# Fitting a minibinder to Cas4

This site on the bacterial CRISPR-associated exonuclease Cas4 mixes exposed aromatic and aliphatic side chains with acidic and basic ones. A binder has to cover the greasy patches without stranding nearby charges away from water or a partner.

Target sequence: MIFTVSDIKQFLYCPRIIYFTYVMPVDKKPTFKMEFGKDEHLRAEGLEERRKLKIYGLEEGKRHFRLYLKSDRLGLSGILDMLIISDGQYYPVDFKDSTRPPGANHRYQLTAYSLLVEEKFGKPVRRGFIHLIPVKRTYAVDITQSMRDYAKKIITRMARIVEGEIMPSANRSRSRCRDCEFRIWCGDV

Starting binder, 66 residues: QRSSDFSDEDFDAAAAMFQDLSDDELILLMYFIENNRDYGGGSPEEQRLFQRLWRRMIRLLDRRQQ

The predicted pose of the binder on its target:
Amino acid sequence: MIFTVSDIKQFLYCPRIIYFTYVMPVDKKPTFKMEFGKDEHLRAEGLEERRKLKIYGLEEGKRHFRLYLKSDRLGLSGILDMLIISDGQYYPVDFKDSTRPPGANHRYQLTAYSLLVEEKFGKPVRRGFIHLIPVKRTYAVDITQSMRDYAKKIITRMARIVEGEIMPSANRSRSRCRDCEFRIWCGDV
Amino acid sequence: QRSSDFSDEDFDAAAAMFQDLSDDELILLMYFIENNRDYGGGSPEEQRLFQRLWRRMIRLLDRRQQ
Repeated sequence: MIFTVSDIKQFLYCPRIIYFTYVMPVDKKPTFKMEFGKDEHLRAEGLEERRKLKIYGLEEGKRHFRLYLKSDRLGLSGILDMLIISDGQYYPVDFKDSTRPPGANHRYQLTAYSLLVEEKFGKPVRRGFIHLIPVKRTYAVDITQSMRDYAKKIITRMARIVEGEIMPSANRSRSRCRDCEFRIWCGDV
Repeated sequence: QRSSDFSDEDFDAAAAMFQDLSDDELILLMYFIENNRDYGGGSPEEQRLFQRLWRRMIRLLDRRQQ
């Protein structure tokens, strides 16, 4: 079973989203809408190509955009917005279309990318960055062992939901349920 | 209602279309799809389609690298 890095963020919002995504059979034909030209991540990439590395506290380095990462061992896959390689150090960078400082879900998403980078390159990831596109602000995130351990625990819990086919307990905070698009299927709201 | 279900034949047709894409084109498509997956966004049907498409694309990339 291979999860996406985005699934970690979904799980942290509510574990039941993993159940509805992977377990609950839905026999309706999905409607898919694709809107090109509104992807702020690609716009940020274009601006980043012109930007100096100083905003990351780095003097030099090579940038790699849209890096595909997969680990069968971790059960995880994703596409990292950017990787900076500088002085033998590996810095994953996640772009966010948000004005708000990064929360725990964003930090664990970055941690998951860090685990994938470590496996691909055989080098430790000690620090990464979250860049807020609308406000052009960058936050450094130290990638600690406790963050790595918790990210792995999330992947294990997601795997248990899917393999066990058992709907988990909802997030304890009911305030999130008002705007949840899964509300109709959940039945707790 | 059931006549509108996304079938295995529909997946096979999508997989055939993906085979004509380069690795860079596949990665770009995966990137667009992932960036349109926000937490709490999309119906279960859309999330399930997205997950099925994602798994097909990573299988294709894995075969090309072997």

All structures and binding effects here are computed predictions, not measurements. Each design edits the parent, the best binder so far. Edited residues belong to the binder, and the partners they contact belong to the target.

## Design 1: Asp5Asn

Is the Asp5Asn variant going to bind the target worse?

Prediction: No, better. In the binder's short strand, Asp5 has no steady partner, while Asn5 grazes the target loop from Asp27 to Pro30. Shedding a charge near Asp27 may help, but such faint contacts explain little. This becomes the parent.

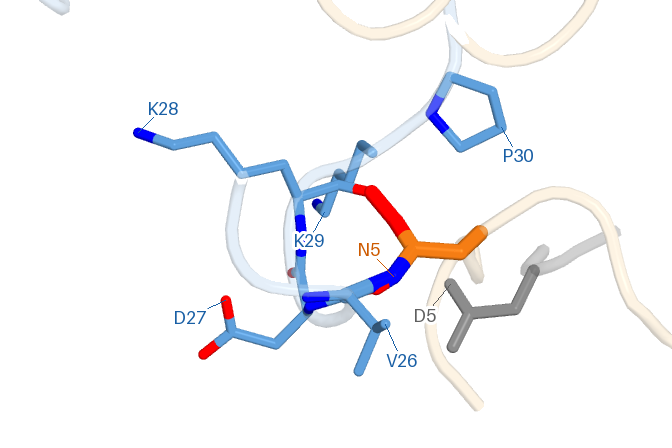
Asp5Asn beside target Asp27 to Pro30, with the old side chain gray, the new one orange and target residues blue. The close-ups each come from a single predicted structure, whose polar contacts are dashed; the text follows the consensus of the predictions, so the two can differ.

## Design 2: Asn36Met, Tyr39Arg, Pro44Ala

What happens to affinity when Asn36Met, Tyr39Arg and Pro44Ala are introduced?

Prediction: Affinity falls. In helix 2, Met36 gains packing against Phe36, and position 39 trades Tyr13 for salt bridges with Asp39 and Asp97, close to the like-charged Arg43. In helix 3, alanine gives up proline's contacts with Met24, Phe182 and Trp185. The pose shifts, and no edit can be blamed alone.

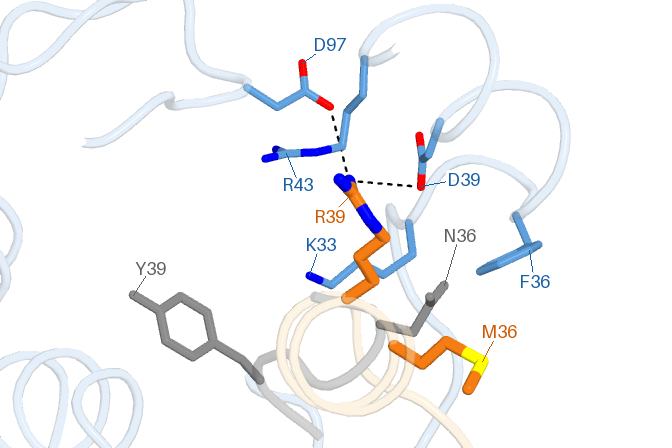
Tyr39Arg and Asn36Met near target Phe36, Asp39, Arg43 and Asp97, with the old binder overlaid on the new pose.

## Design 3: Leu29Glu, Asn35Thr, Ser43Ala

Relative to the parent, is the Leu29Glu, Asn35Thr, Ser43Ala variant a tighter or a looser binder?

Prediction: Neither; affinity is about the same. In helix 2, Glu29 keeps leucine's contact with Phe36 and hydrogen-bonds to the Gly37 backbone, while Thr35 loses asparagine's hold on Asp39 and His41. The backbone of loop residue Ala43 bonds to Glu181. Gains and losses may cancel in the shifted pose, and the parent stays.

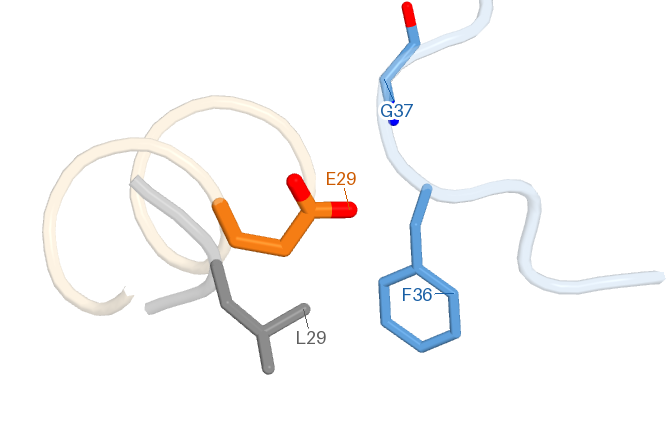
Leu29Glu beside target Phe36 and Gly37.

## Design 4: Leu29Met

Does Leu29Met raise, lower or preserve binding?

Prediction: It preserves it. Leucine rests against Phe36, whereas methionine finds no lasting partner, suggesting that this contact contributes little. Leu29 stays.

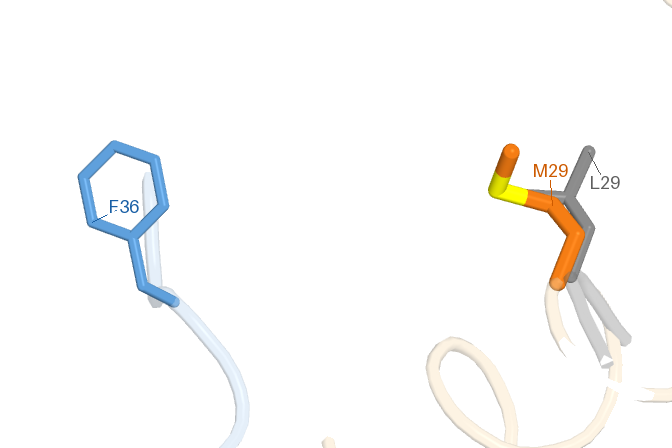
Leu29Met near target Phe36.

## Design 5: Ser43Val

Will the Ser43Val variant bind the target worse?

Prediction: Yes, worse. Serine brushes Thr31, Glu181, Phe182 and Trp185; valine brushes only Glu181 and Phe182. A branched side chain may suit this binder loop poorly, though the contacts leave the cause unclear.

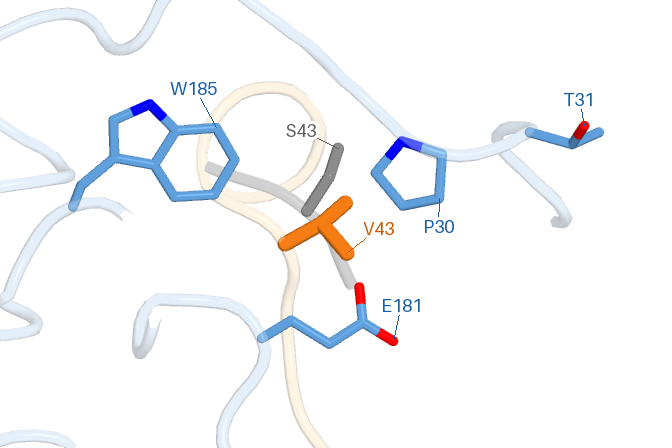
Ser43Val near target Pro30, Thr31, Glu181 and Trp185.

## Design 6: Ile27Val

How does affinity respond to Ile27Val?

Prediction: Affinity falls. From helix 2, isoleucine packs against Tyr68 and Ile79, which valine hardly reaches. The missing methyl group probably leaves this hydrophobic patch less well covered.

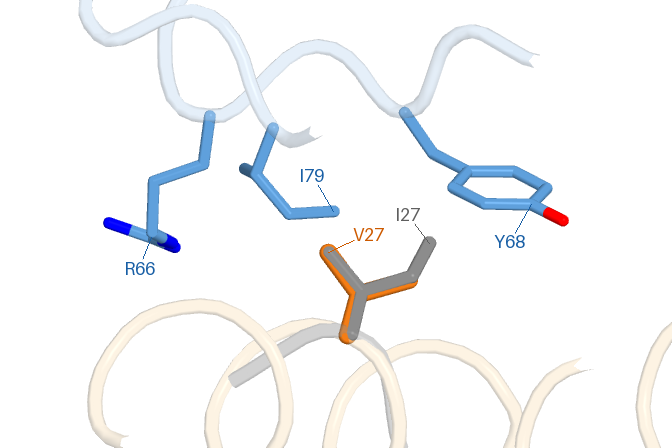
Ile27Val facing target Arg66, Tyr68 and Ile79.

## Design 7: Asp8Leu, Glu34Asn, Gln47Asn

Is the Asp8Leu, Glu34Asn, Gln47Asn variant tighter or looser than the parent?

Prediction: Tighter. In helix 1, Leu8 grazes Pro30 and Thr31, where aspartate had no steady contact. In helix 2, Asn34 hydrogen-bonds to Ser6, whose backbone the glutamate had bound. In helix 3, Asn47 gives up Phe182 but adds a hydrogen bond to Thr21. The pose shifts, so the credit is hard to divide. All three edits carry forward.

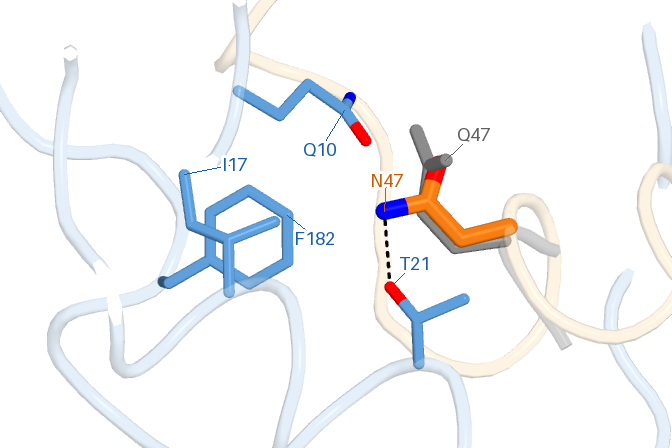
Gln47Asn among target Gln10, Ile17, Thr21 and Phe182.

## Design 8: Tyr39Met

Does Tyr39Met strengthen, weaken or preserve binding?

Prediction: It preserves it. Tyrosine lies against Lys9, Gln10 and Tyr13, and methionine keeps only Lys9, so the ring appears dispensable. The parent is unchanged.

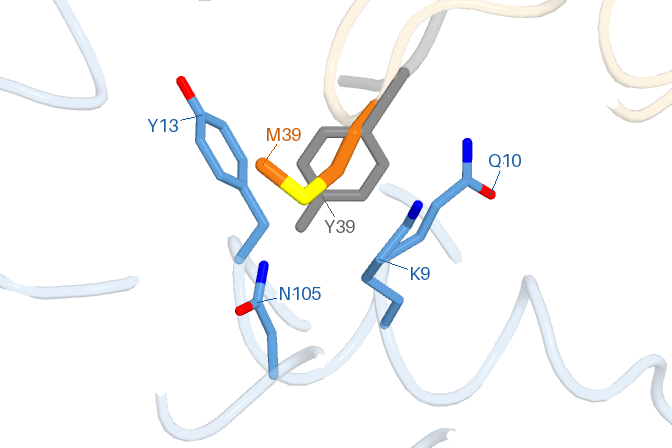
Tyr39Met near target Lys9, Gln10 and Tyr13.

## Design 9: Leu8Met, Arg37Ala, Leu49Phe

Is the Leu8Met, Arg37Ala, Leu49Phe variant going to bind worse?

Prediction: Yes, worse. Met8 reaches Met34, but Ala37 in helix 2 loses arginine's light touch on Gln10. In helix 3, Phe49 only skims Phe32, against which leucine sat snugly. The ring may fit poorly there, although no design tests it alone.

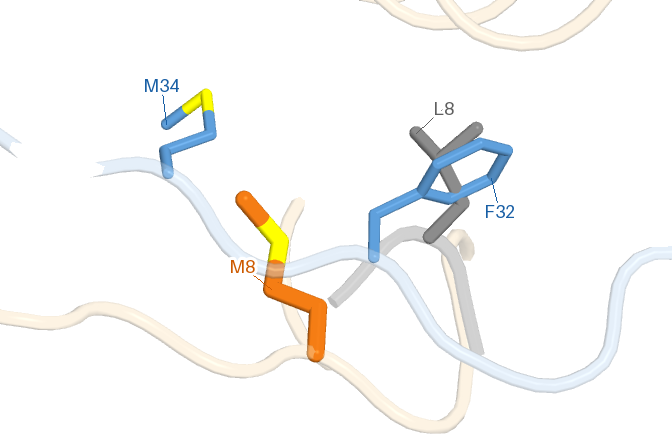
Leu8Met near target Phe32 and Met34, with the old binder overlaid on the new pose.

## Design 10: Asn34Gln

What happens to affinity with Asn34Gln?

Prediction: Affinity holds steady. The longer amide leaves Ser6 to pack against Ile79 and hydrogen-bond to its backbone. This looks like an even exchange, and the parent keeps Asn34.

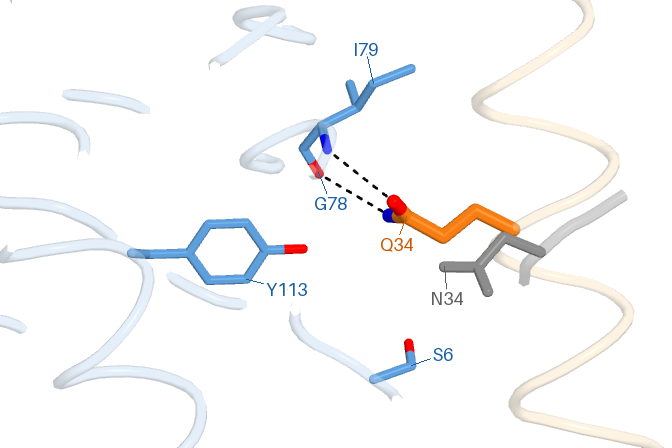
Asn34Gln among target Ser6, Gly78, Ile79 and Tyr113.

## Design 11: Tyr39Arg, Glu46Ser, Asn47Asp

Do Tyr39Arg, Glu46Ser and Asn47Asp make a tighter or a looser binder?

Prediction: Looser. Arg39 swaps tyrosine's packing for a salt bridge with Asp97. Position 46 in helix 3 merely brushes Thr31 and Phe32 either way. Asp47 still touches Thr21 but loses the hydrogen bond, which may contribute to the decline.

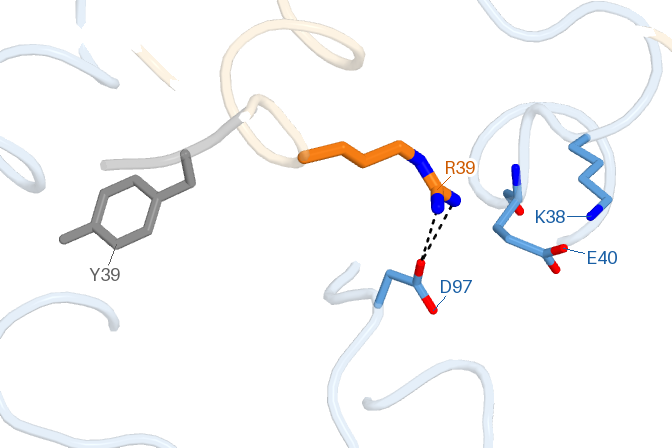
Tyr39Arg near target Lys38, Glu40 and Asp97, with the old binder overlaid on the new pose.

## Design 12: Tyr31Arg

Does Tyr31Arg raise, lower or preserve binding?

Prediction: It lowers it sharply. From helix 2, tyrosine packs against His41, Leu42, Arg66, Ile79 and Asp81, and hydrogen-bonds to Asp81. Arginine forms salt bridges with Glu45 and Asp81, but loses His41 and Leu42 and brings positive charge beside Arg66. The pose shifts, and the binder's Trp54 leaves Gly78 and Ile79. Ion pairs apparently cannot replace a well-fitted ring with a polar tip.

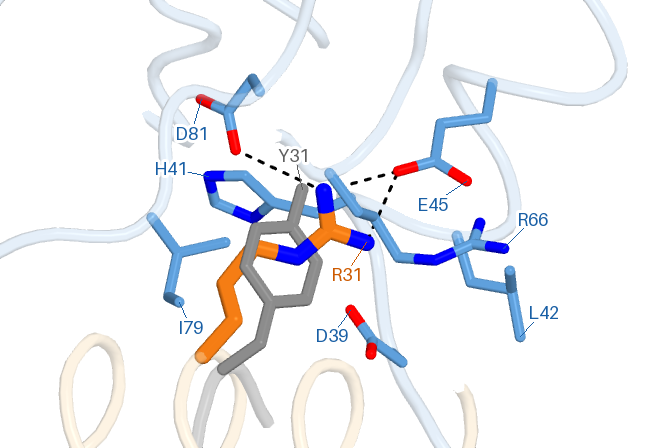
Tyr31Arg among target His41, Leu42, Glu45, Arg66, Ile79 and Asp81.

## Design 13: Asn34Gln, Asn36Gln, Tyr39Arg

Will the Asn34Gln, Asn36Gln, Tyr39Arg variant bind worse?

Prediction: No, better. Gln34 again trades Ser6 for Ile79, now also hydrogen-bonding to Tyr113. Gln36 lets go of Met34 and Asp39 and only grazes Lys33, while Arg39 gives up tyrosine's packing and has no steady partner. The pose shifts, and the binder's Gln1, Ser3 and Glu9 gain contacts with Lys38, Lys33 and Lys29. Since Asn34Gln alone was neutral, the gain seems to need one or both of the other edits. This becomes the parent.

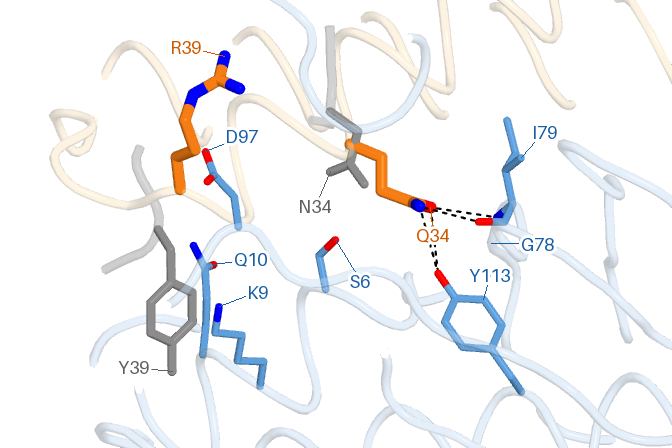
Tyr39Arg and Asn34Gln with target Ser6, Gln10, Ile79, Asp97 and Tyr113.

## Design 14: Asp12Glu, Ile27Val, Pro44Phe

What do Asp12Glu, Ile27Val and Pro44Phe do to affinity?

Prediction: Affinity falls. Position 12 in helix 1 has no steady contact either way. Val27 keeps Tyr68 and Ile79 this time, though it was unfavorable alone. Phe44 retains Phe182 and exchanges Trp185 for Phe20, Thr21 and Val26. The binder's Glu9 loses its salt bridge with Lys29, but the responsible edit is uncertain.

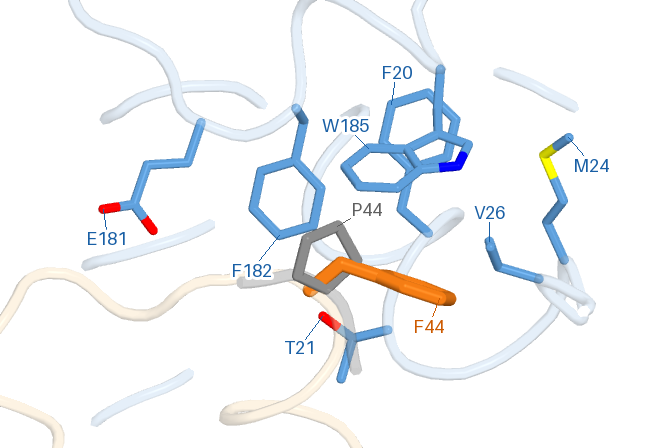
Pro44Phe among target Phe20, Thr21, Val26, Phe182 and Trp185.

## Design 15: Gln1His, Leu28Trp, Gln34Trp

Is the Gln1His, Leu28Trp, Gln34Trp variant tighter or looser?

Prediction: Looser. At the N-terminus, His1 loses glutamine's contacts with Glu35 and Lys38. In helix 2, Trp28 meets the same Leu42 and Arg66 as leucine. Trp34 covers Val5, Ser6, Gly78 and Ile79 but forfeits the hydrogen bonds to Ile79 and Tyr113. Added bulk may not make up for lost polar pairing.

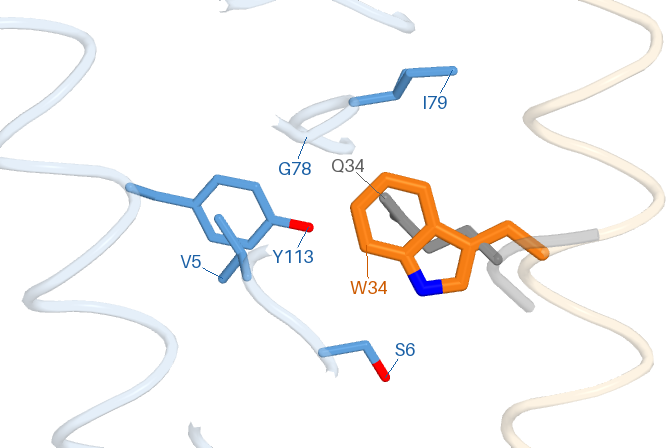
Gln34Trp among target Val5, Ser6, Gly78, Ile79 and Tyr113.

## Design 16: Phe6Met, Pro44Phe, Arg55Tyr

Do Phe6Met, Pro44Phe and Arg55Tyr raise, lower or preserve binding?

Prediction: They lower it greatly. Loop residue Met6 loses phenylalanine's contact with Phe32. Phe44 adds Phe20 and Val26 to proline's partners. In helix 3, Tyr55 packs against Ile2 and bonds to its backbone, where arginine had no steady contact. Losing the aromatic pairing or the rigid proline could be costly, but neither is isolated.

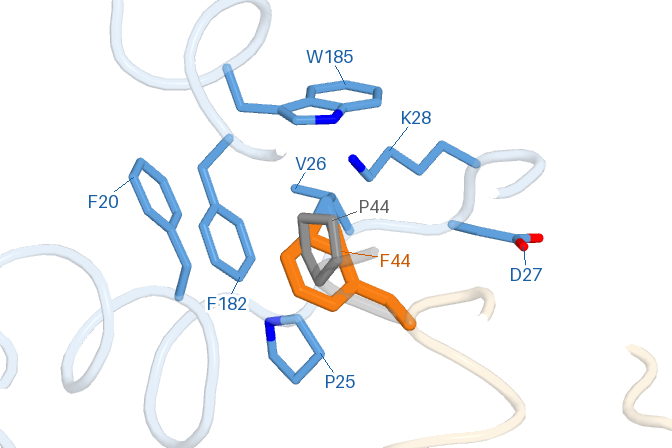
Pro44Phe among target Phe20, Val26, Phe182 and Trp185.

## Design 17: Arg37Met, Glu46Arg, Leu49Val

Is the Arg37Met, Glu46Arg, Leu49Val variant going to bind worse?

Prediction: No, about equally. Met37 gives up hydrogen bonds to Thr4 and Gln10 and a salt bridge with Asp7. Arg46 and Val49 both keep Phe32, and Val49 adds Pro30. The lost polar contacts may be worth little, or be offset by new packing. The parent stays.

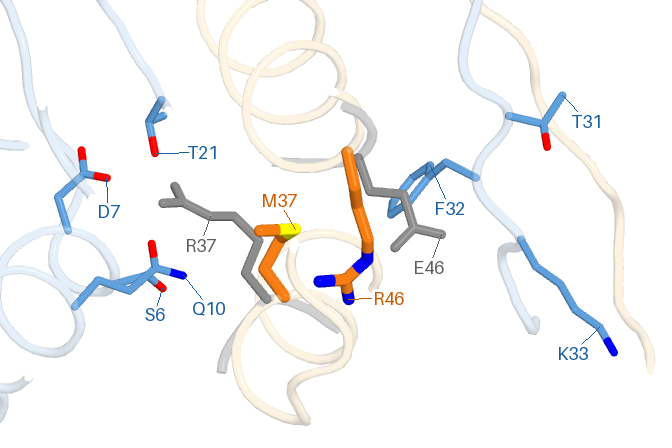
Arg37Met and Glu46Arg near target Asp7, Gln10, Thr31 and Phe32.

## What this target wants from a binder

Design 13 is the best overall, predicted to bind far better than the start, with a confidently modelled interface. It carries Asp5Asn, Asp8Leu, Glu34Gln, Asn36Gln, Tyr39Arg and Gln47Asn.

Final sequence: QRSSNFSLEDFDAAAAMFQDLSDDELILLMYFIQNQRDRGGGSPEENRLFQRLWRRMIRLLDRRQQ

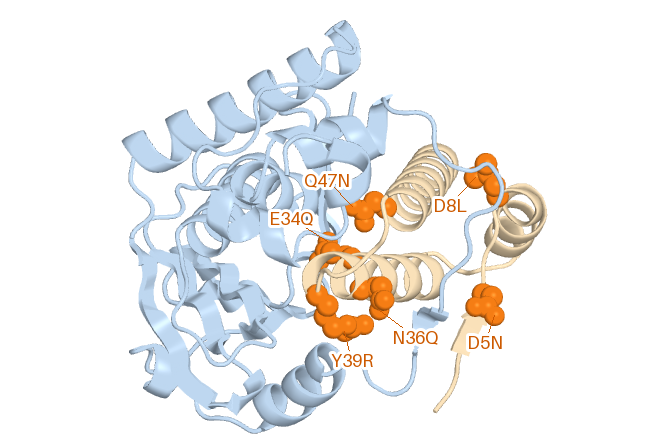
The final complex, with the target pale blue, the binder pale orange and side chains that differ from the start as orange spheres.

The predictions favor a hydrophobic anchor on the binder's helix 2: Tyr31, with its ring against His41 and Leu42 and its hydroxyl at Asp81, and Ile27, long enough to cover Tyr68 and Ile79. The binder's Trp54, Ile58 and Leu61 extend this patch, though they are never edited.

Evidence from combined edits is less certain. It favors neutral amides at binder positions 34 and 47, proline at 44 against the target's Phe182 and Trp185, and Phe6 and an aliphatic residue at 49 against the target's Phe32. Binder positions 29 and 39 tolerate more variety.

The predictions argue against arginine at 31 and valine at 27 or 43. They also caution against adding large rings or salt bridges at the expense of contacts that already fit.